Engineer: What is the target?

Analyst: A C-type lysozyme inhibitor domain-containing protein from a Betaproteobacteria bacterium, possibly just one domain of it. The site consists of strands and their neighboring loops.

Engineer: The target sequence is: MRHFAGFIATLTVSTGLANTNALQRTEAVQSGLYRCHQAAQVMVKSIAPDQSSIVIQFKGKDYLLFAIDTDTGALRYQDPRSGITWIKIPLKSMLLDSRLGRQLANDCRL

The starting binder, a 125-residue nanobody, is: DVQLVESGGGLVQPGGSLRLSCAASGRTVSSYTMGWFRQAPGKAREFVVAINSRGSTKDAVSLEGRFTISRDNAKNTVYLQINSLRPEDTAVYYCASGDEYGGYVPEEEELYDYWGQGTLVTVSS

Predicted starting complex, target first:
């Protein structure tokens, strides 16, 4: 019964054609409210189906962040205009202002 | 094809100084983040100091002032100067290289993609 309706029984490969399963997404960015050190908060509001972008909210403003390939295990999403950058590593996430060289929110967890 | 080779480790007395070298190939040290980490026996690897392409540096708060990074772009080499050596500085010291994060100098080892083999520093009694 689960036919073409955007799921999954299938096949396949990481091409963005098929949905991913939960195990493949254990390293993906997860949506939700992240609580960070110093009472900072970041809301990951949405994640593109192909993982190419995310929308976050920080201090009442929304940012569309685009995936940047890394050679590490880190996931990196950046708004090239503002330099706002979301980084996910295995045990935590962080929000950077890469233009100013500052951490905006550190040690962020769901 | 990126290689980092540390050298300069050895046995030193407490209160002494030591300079470690990290010769790089496959990456230009002036164009990437370069950092030093260390691992004492039985302990987790910890951040020591790093420098980015803009020349901004970050050092571990707990090591305040005793560890200085520098680079020689002509030799494509990064140095770690260690002063006032203490027995707790005994560790394997690793050179690492990572991407640029604008003005942010990463201290998280997960943000470094290339690592050297390490060089041992032993501070004797």
């Amino acid at each position: 019964m689960r036919h073409f309706a955007g799921f999954i029984a299938t096949l396949t490969v990481s091409t963005g054609l098929a949905n991913t399963n939960a195990l493949q997404r254990t390293e993906a960015v997860q949506s939700g409210l992240y609580r960070c050190h110093q009472a900072a908060q970041v809301m990951v509001k949405s994640i593109a189906p192909d993982q190419s972008s995310i929308v976050i909210q920080f201090k009442g403003k929304d940012y569309l962040l685009f995936a940047i390939d890394t050679d590490t295990g880190a996931l990196r999403y950046q708004d090239p205009r503002s330099g706002i950058t979301w980084i996910k590593i295995p045990l935590k996430s962080m929000l950077l202002d890469s233009r100013l060289g500052r951490q905006l929110a550190n040690d962020c967890r769901l | 094809d990126v290689q980092l080779v540390e050298s300069g480790g050895g046995l030193v007395q407490p209160g002494g100084s030591l300079r470690l070298s990290c010769a790089a190939s496959g990456r230009t040290v002036s164009s990437y983040t370069m950092g030093w980490f260390r691992q004492a026996p039985g302990k987790a690897r910890e951040f020591v100091v790093a420098i980015n392409s803009r020349g901004s540096t970050k050092d571990a708060v707990s090591l305040e002032g005793r560890f200085t990074i520098s680079r020689d772009n002509a030799k494509n080499t990064v140095y770690l100067q260690i002063n006032s050596l203490r027995p707790e500085d005994t560790a394997v010291y690793y050179c690492a290289s990572g991407d640029e994060y604008g003005g942010y100098v990463p201290e998280e080892e997960e943000l470094y993609d290339y690592w050297g083999q390490g060089t041992l520093v032993t501070v004797s009694s």

How do they meet?

Analyst: With residues numbered sequentially along each chain, the binder's CDR3 loop lies across the target's strand residues I87, I89, M94 and L96, and reaches its loop residues D71, T72 and S98. The structures are models, so every effect on binding is a prediction rather than a measurement.

Engineer: The binder's G102, in CDR3, just grazes the target's S98. I only have budget for predicted improvements. Does G102→N qualify?

Analyst: It doesn't; predicted binding drops sharply. The mutant has no reliable placement on the target. Glycine allows backbone shapes that other residues resist, which may matter here.

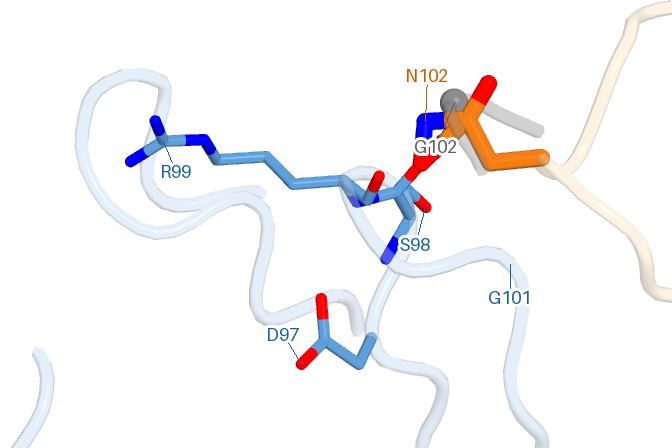
G102→N near the target's S98 and R99, with the old side chain gray, the new one orange and target residues blue. In every panel, a dashed line is a polar contact in that particular model; the text counts only contacts that most of the models share.

Engineer: The binder's Y114, also in CDR3, makes no lasting target contact. Does Y114→K reduce the hold?

Analyst: No, the modeled hold becomes much firmer, and this mutant becomes the parent. Lysine makes no lasting contact either, so contacts don't explain it. Its charge might offset the binder's D113, which sits near the target's equally negative D71.

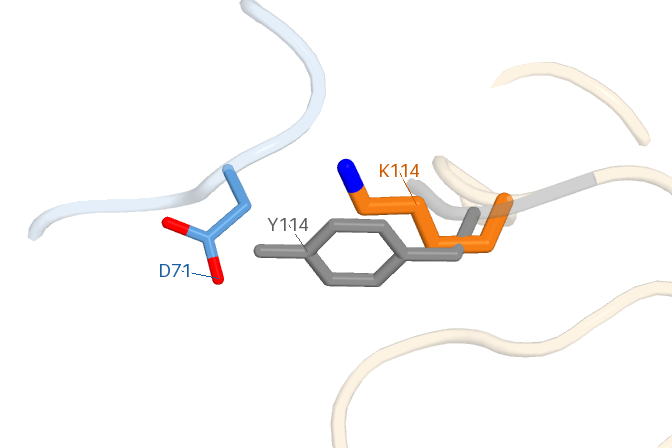
Y114→K with the target's D71.

Engineer: The binder's Y101, in CDR3, rests against the target's R76 and I87. Is Y101→W worse than the parent?

Analyst: Yes, it is predicted to be worse. Tryptophan keeps both contacts and adds the target's T70, while the binder's D99 gains packing and a hydrogen bond with the target's D71. More contact need not mean a better fit; the larger ring may sit awkwardly.

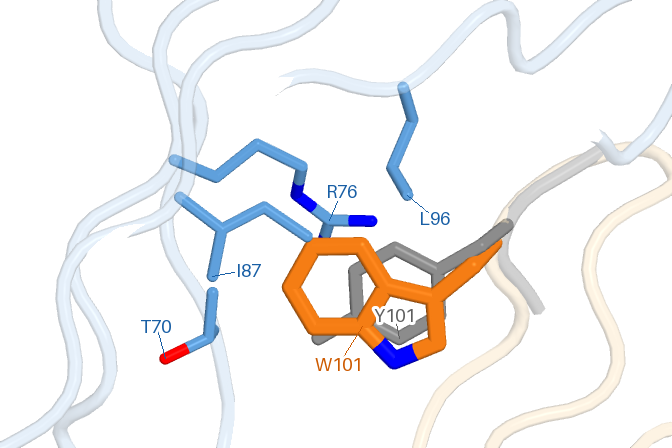
Y101→W among the target's T70, R76, I87 and L96.

Engineer: In CDR3, the binder's E108 lies against the target's I89 and M94 and hydrogen-bonds to its Q103. Which way, if any, does E108→V move binding?

Analyst: Steeply downward, in the prediction. Valine only brushes the target's K92 and M94, although the binder's D99 gains a hydrogen bond to the target's D71 backbone. Valine probably lacks both the reach to cover the hydrophobic patch and the polar tip to engage its edge.

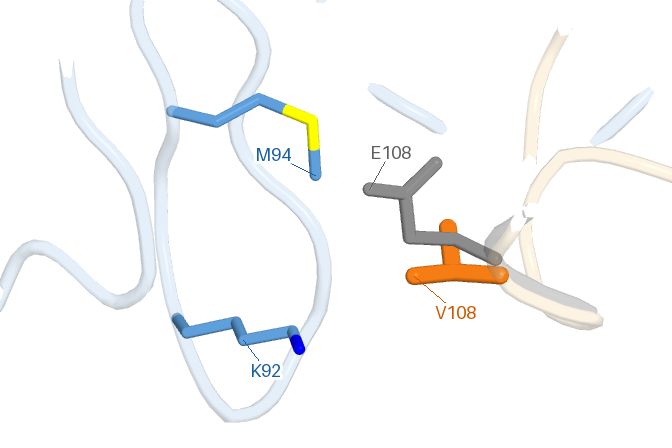
E108→V near the target's K92 and M94, with the old binder laid onto the new pose.

Engineer: The binder's R27, in CDR1, grazes the target's D71. Its G103, in CDR3, shares a backbone hydrogen bond with the target's S98, and its Y104 covers the target's L96 and G101 and hydrogen-bonds to Q103. Are R27→A, G103→V and Y104→S together a help, a hindrance or neither?

Analyst: A major predicted hindrance, leaving no dependable pose. Losing the tyrosine ring is a plausible cause, but the three replacements can't be separated.

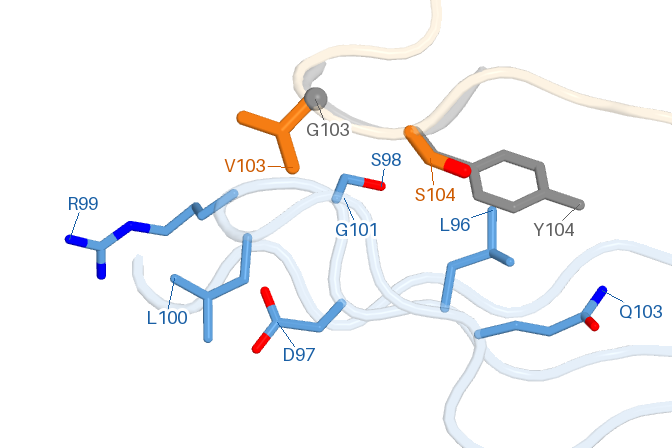
Y104→S and G103→V near the target's L96, S98 and Q103, with the mutant laid onto the parent's pose.

Engineer: The binder's E110, in CDR3, touches the target's I89 and makes a backbone hydrogen bond to its T72. Does E110→P outperform the parent?

Analyst: No, it is predicted to underperform. Proline still touches I89, but the T72 bond is gone, perhaps because proline constrains the backbone and lacks an amide hydrogen. Elsewhere, the binder's L111 reaches I89, its D99 bonds to the target's D71 backbone, and its D113 no longer crowds that charge, apparently without compensating.

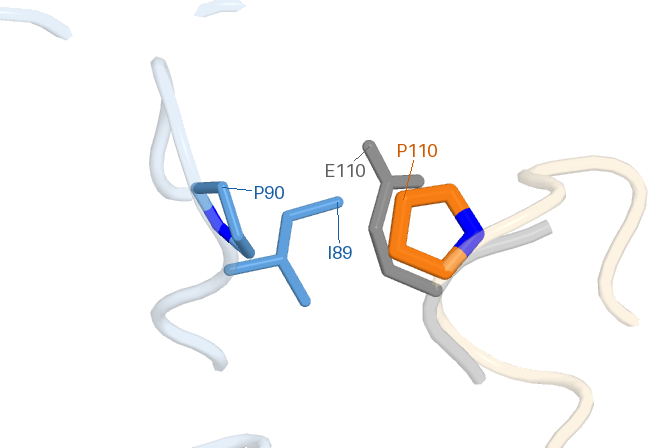
E110→P beside the target's I89 and P90.

Engineer: The binder's D113, in CDR3, presses against the target's D71 and T72, putting two negative charges close together. Does D113→Y earn a place in my budget?

Analyst: It doesn't; predicted binding goes down. Tyrosine touches both residues, and the binder's D99 gains a hydrogen bond to D71's backbone. Removing the repulsion is not enough, possibly because a bulky ring suits this polar loop poorly.

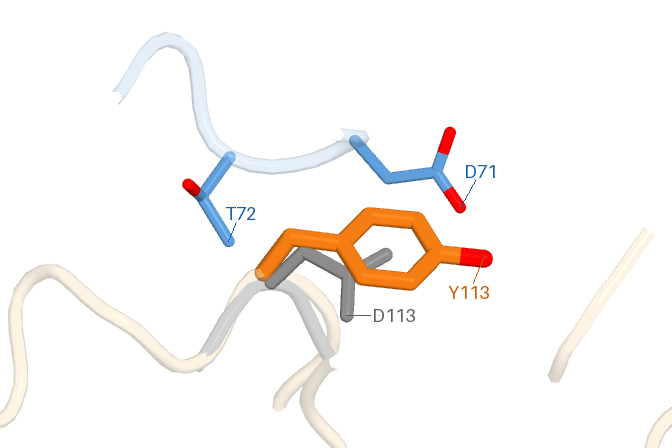
D113→Y beside the target's D71 and T72.

Engineer: The binder's Y104 covers the target's L96 and G101 and bonds to its Q103. Does Y104→L alone loosen the hold?

Analyst: Yes, the modeled hold is greatly reduced. Leucine touches L96 and Q103 but loses the G101 contact and the hydrogen bond. The binder's E108 also trades its Q103 bond for a salt bridge with the target's K92. The position seems to need tyrosine's flat ring and hydroxyl, beyond mere hydrophobicity.

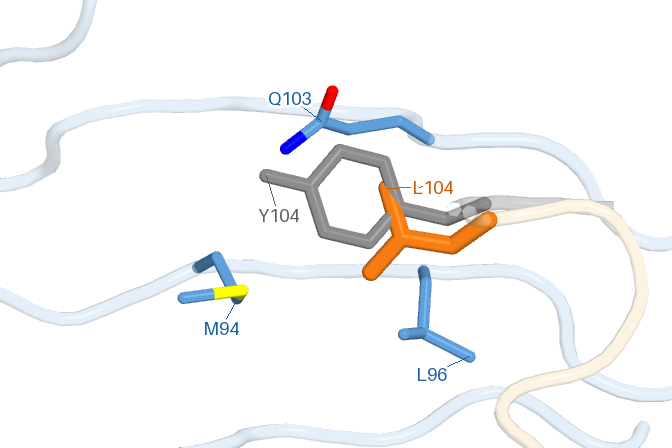
Y104→L near the target's M94, L96 and Q103, with the old binder laid onto the new pose.

Engineer: The binder's D113 still sits against the target's D71 and T72. Is D113→K worse than the parent?

Analyst: No, it is predicted to be better, and it becomes the parent, carrying K113 and K114. Lysine lies against D71, with no salt bridge evident. Since neutral tyrosine fares worse here, the benefit likely comes from a flexible, positive side chain facing the acid.

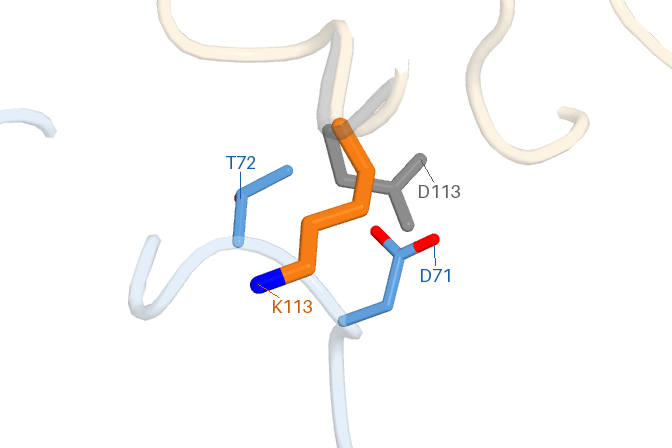
D113→K beside the target's D71 and T72.

Engineer: The binder's T33, in CDR1, has no lasting contact, its R54, in CDR2, grazes the target's R99, and its G103 bonds to the target's S98 backbone. Where do T33→V, R54→D and G103→H take binding?

Analyst: Predicted binding stays about level, so the parent stays. Histidine keeps the backbone bond and leans on R99, while neither V33 nor D54 makes lasting contact. The replacements may each matter little, or their effects may cancel.

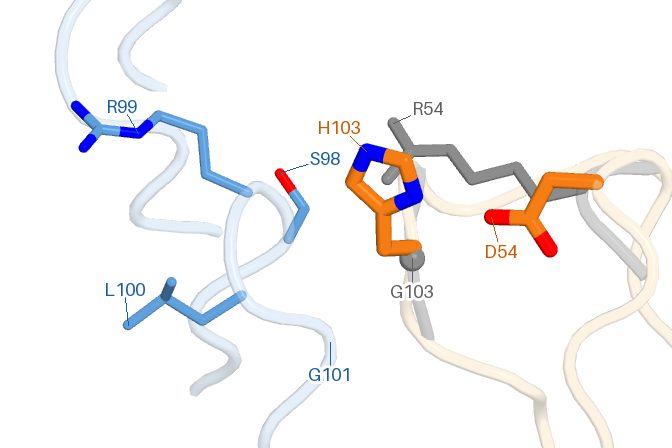
G103→H and R54→D with the target's S98, R99, L100 and G101.

Engineer: In CDR3, the binder's E100 makes a backbone hydrogen bond to the target's R76. Its G103 bonds to the target's S98, and its Y104 meets the target's L96, G101 and Q103. What is your verdict on E100→P, G103→A and Y104→E?

Analyst: A severe predicted hindrance, with no trustworthy pose. Proline could distort the backbone, and glutamate would put charge against a leucine, but no single replacement can be blamed.

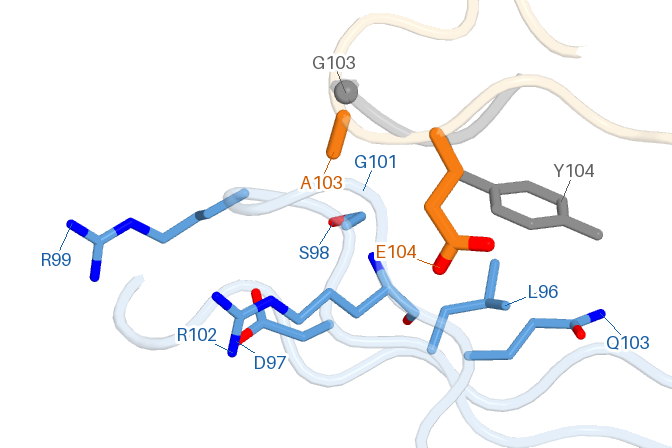
Y104→E and G103→A near the target's L96, S98 and Q103, with the mutant laid onto the parent's pose.

Engineer: The binder's G102 only skims the target's S98. Does G102→L beat the parent?

Analyst: No, it falls far behind in the prediction, even though leucine packs against S98. With both a polar and a hydrophobic replacement faring badly, the likely requirement is glycine's small size or backbone freedom.

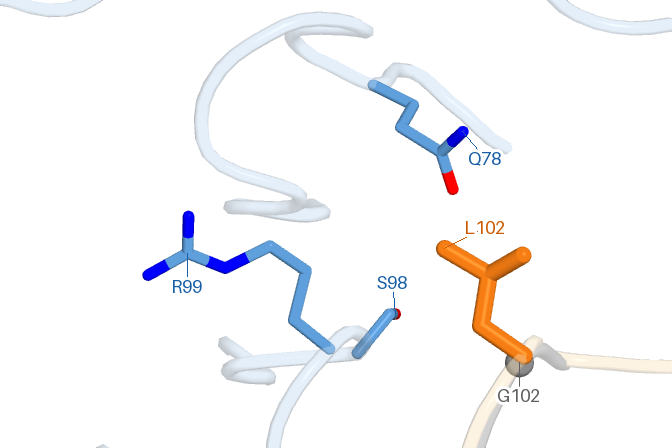
G102→L near the target's Q78, S98 and R99.

Engineer: The binder's R27, G102 and CDR3 residue Y112 lightly touch the target's D71, S98 and T72, respectively. Does R27→H with G102→T and Y112→T qualify as an improvement?

Analyst: It doesn't; predicted binding falls heavily, and the placement becomes uncertain. Losing the glycine might suffice, given the earlier mutants, though the other replacements could contribute.

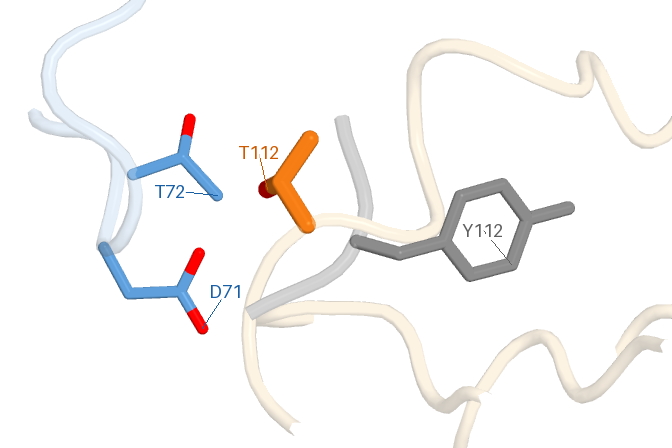
Y112→T near the target's D71 and T72, with the mutant laid onto the parent's pose.

Engineer: The binder's Y112 has just that faint contact with the target's T72. Does Y112→K by itself weaken the hold?

Analyst: Yes, the predicted hold is far weaker, with no reliable pose. So faint a contact doesn't explain that. The tyrosine may instead support the shape of CDR3.

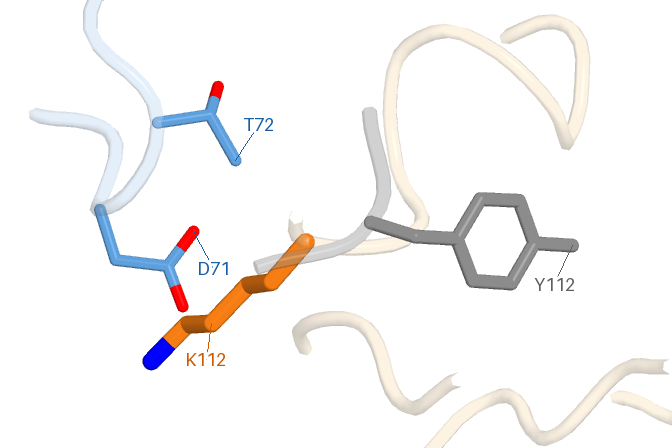
Y112→K near the target's D71 and T72, with the mutant laid onto the parent's pose.

Engineer: The binder's D99, in CDR3, sits near the like charge of the target's D71. Its Y104 meets the target's L96, G101 and Q103, and its Y112 grazes the target's T72. Is the mutant with D99→G, Y104→Q and Y112→F worse than the parent?

Analyst: Yes, far worse by prediction, and it finds no convincing placement. Any relief of repulsion may be outweighed by losing the Y104 ring, but the individual effects are unresolved.

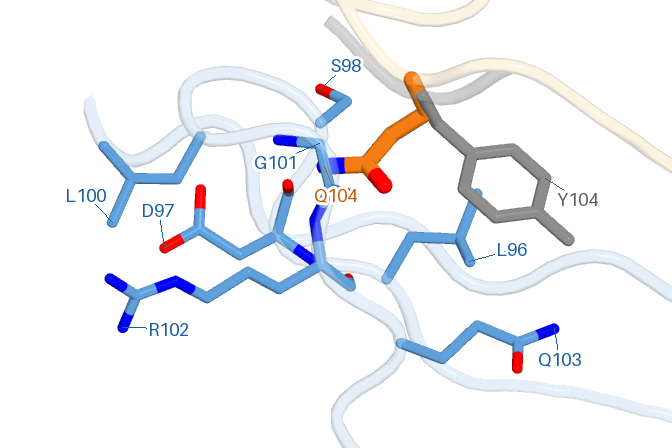
Y104→Q near the target's L96, G101 and Q103, with the mutant laid onto the parent's pose.

Engineer: The binder's R54 and Y112 brush the target's R99 and T72, respectively, and its Y101 rests on the target's R76 and I87. How do R54→Q, Y101→M and Y112→F move binding?

Analyst: Far downward, in the model. Glutamine makes no lasting contact, while methionine and phenylalanine keep their predecessors' partners. The binder's K113 gains the target's T72, and its E108 switches from the target's Q103 to a salt bridge with K92. That switch also accompanies Y104→L and may signal a shifted loop, though which replacement causes it here is unclear.

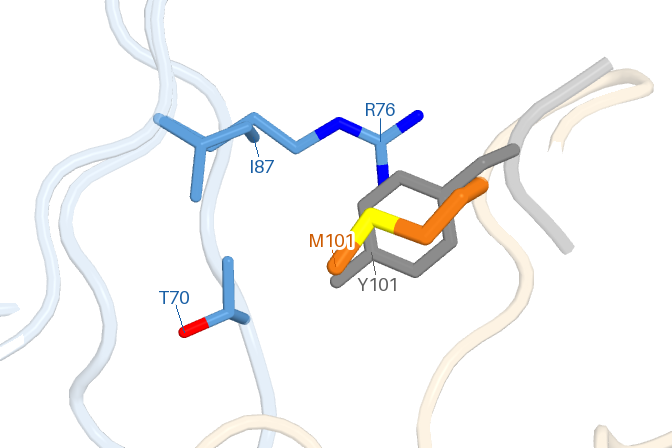
Y101→M among the target's T70, R76 and I87.

Engineer: The binder's R54 skims the target's R99, its G103 bonds to the target's S98 backbone, and its K114 has no lasting contact. Do R54→D, G103→H and K114→Y help, hinder or do neither?

Analyst: They are a predicted help, and this mutant becomes the parent. Histidine keeps the S98 bond and packs against R99; D54 and Y114 make no lasting contact. Histidine's packing and less positive charge near R99 could both contribute. Yet the same pair with T33→V and K114 gives no gain, so no replacement earns sole credit. Perhaps K114 is dispensable once K113 is present.

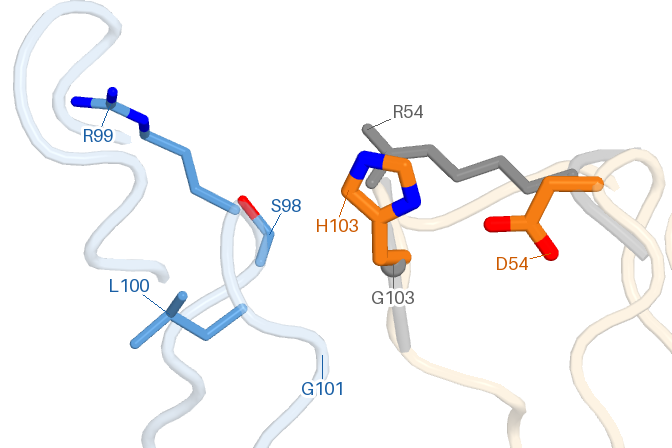
G103→H and R54→D with the target's S98, R99, L100 and G101.

Engineer: Which design is best overall?

Analyst: That last mutant, whose sequence is: DVQLVESGGGLVQPGGSLRLSCAASGRTVSSYTMGWFRQAPGKAREFVVAINSDGSTKDAVSLEGRFTISRDNAKNTVYLQINSLRPEDTAVYYCASGDEYGHYVPEEEELYKYWGQGTLVTVSS

It carries R54→D, G103→H and D113→K, with position 114 back to tyrosine. It is predicted to bind far better than the start, with a confidently modeled interface.

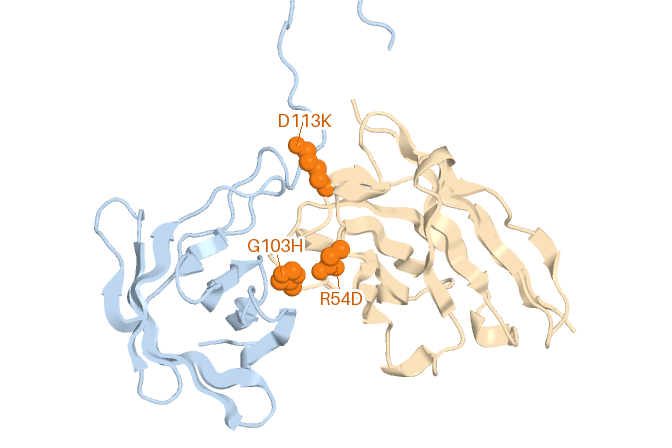
The final complex, target pale blue and binder pale orange, with side chains that differ from the start as orange spheres.

Engineer: What does this target want from a binder?

Analyst: The predictions favor a CDR3 with two tyrosines on the strands: Y101 against the target's R76 and I87, and Y104 over its L96 and G101, bonded to Q103. They favor a long, polar-tipped E108 across the target's I89 and M94, and backbone hydrogen bonds from the binder's 100, 103 and 110 to the target's R76, S98 and T72. Histidine fits at binder position 103, and lysine at 113 suits the target's D71.

They also favor keeping the binder's G102 and Y112, however little these touch. The things to avoid are a side chain at 102, tryptophan at 101, loss of the ring at 104, valine at 108, proline at 110, lysine at 112, and an acid or bulky ring at 113.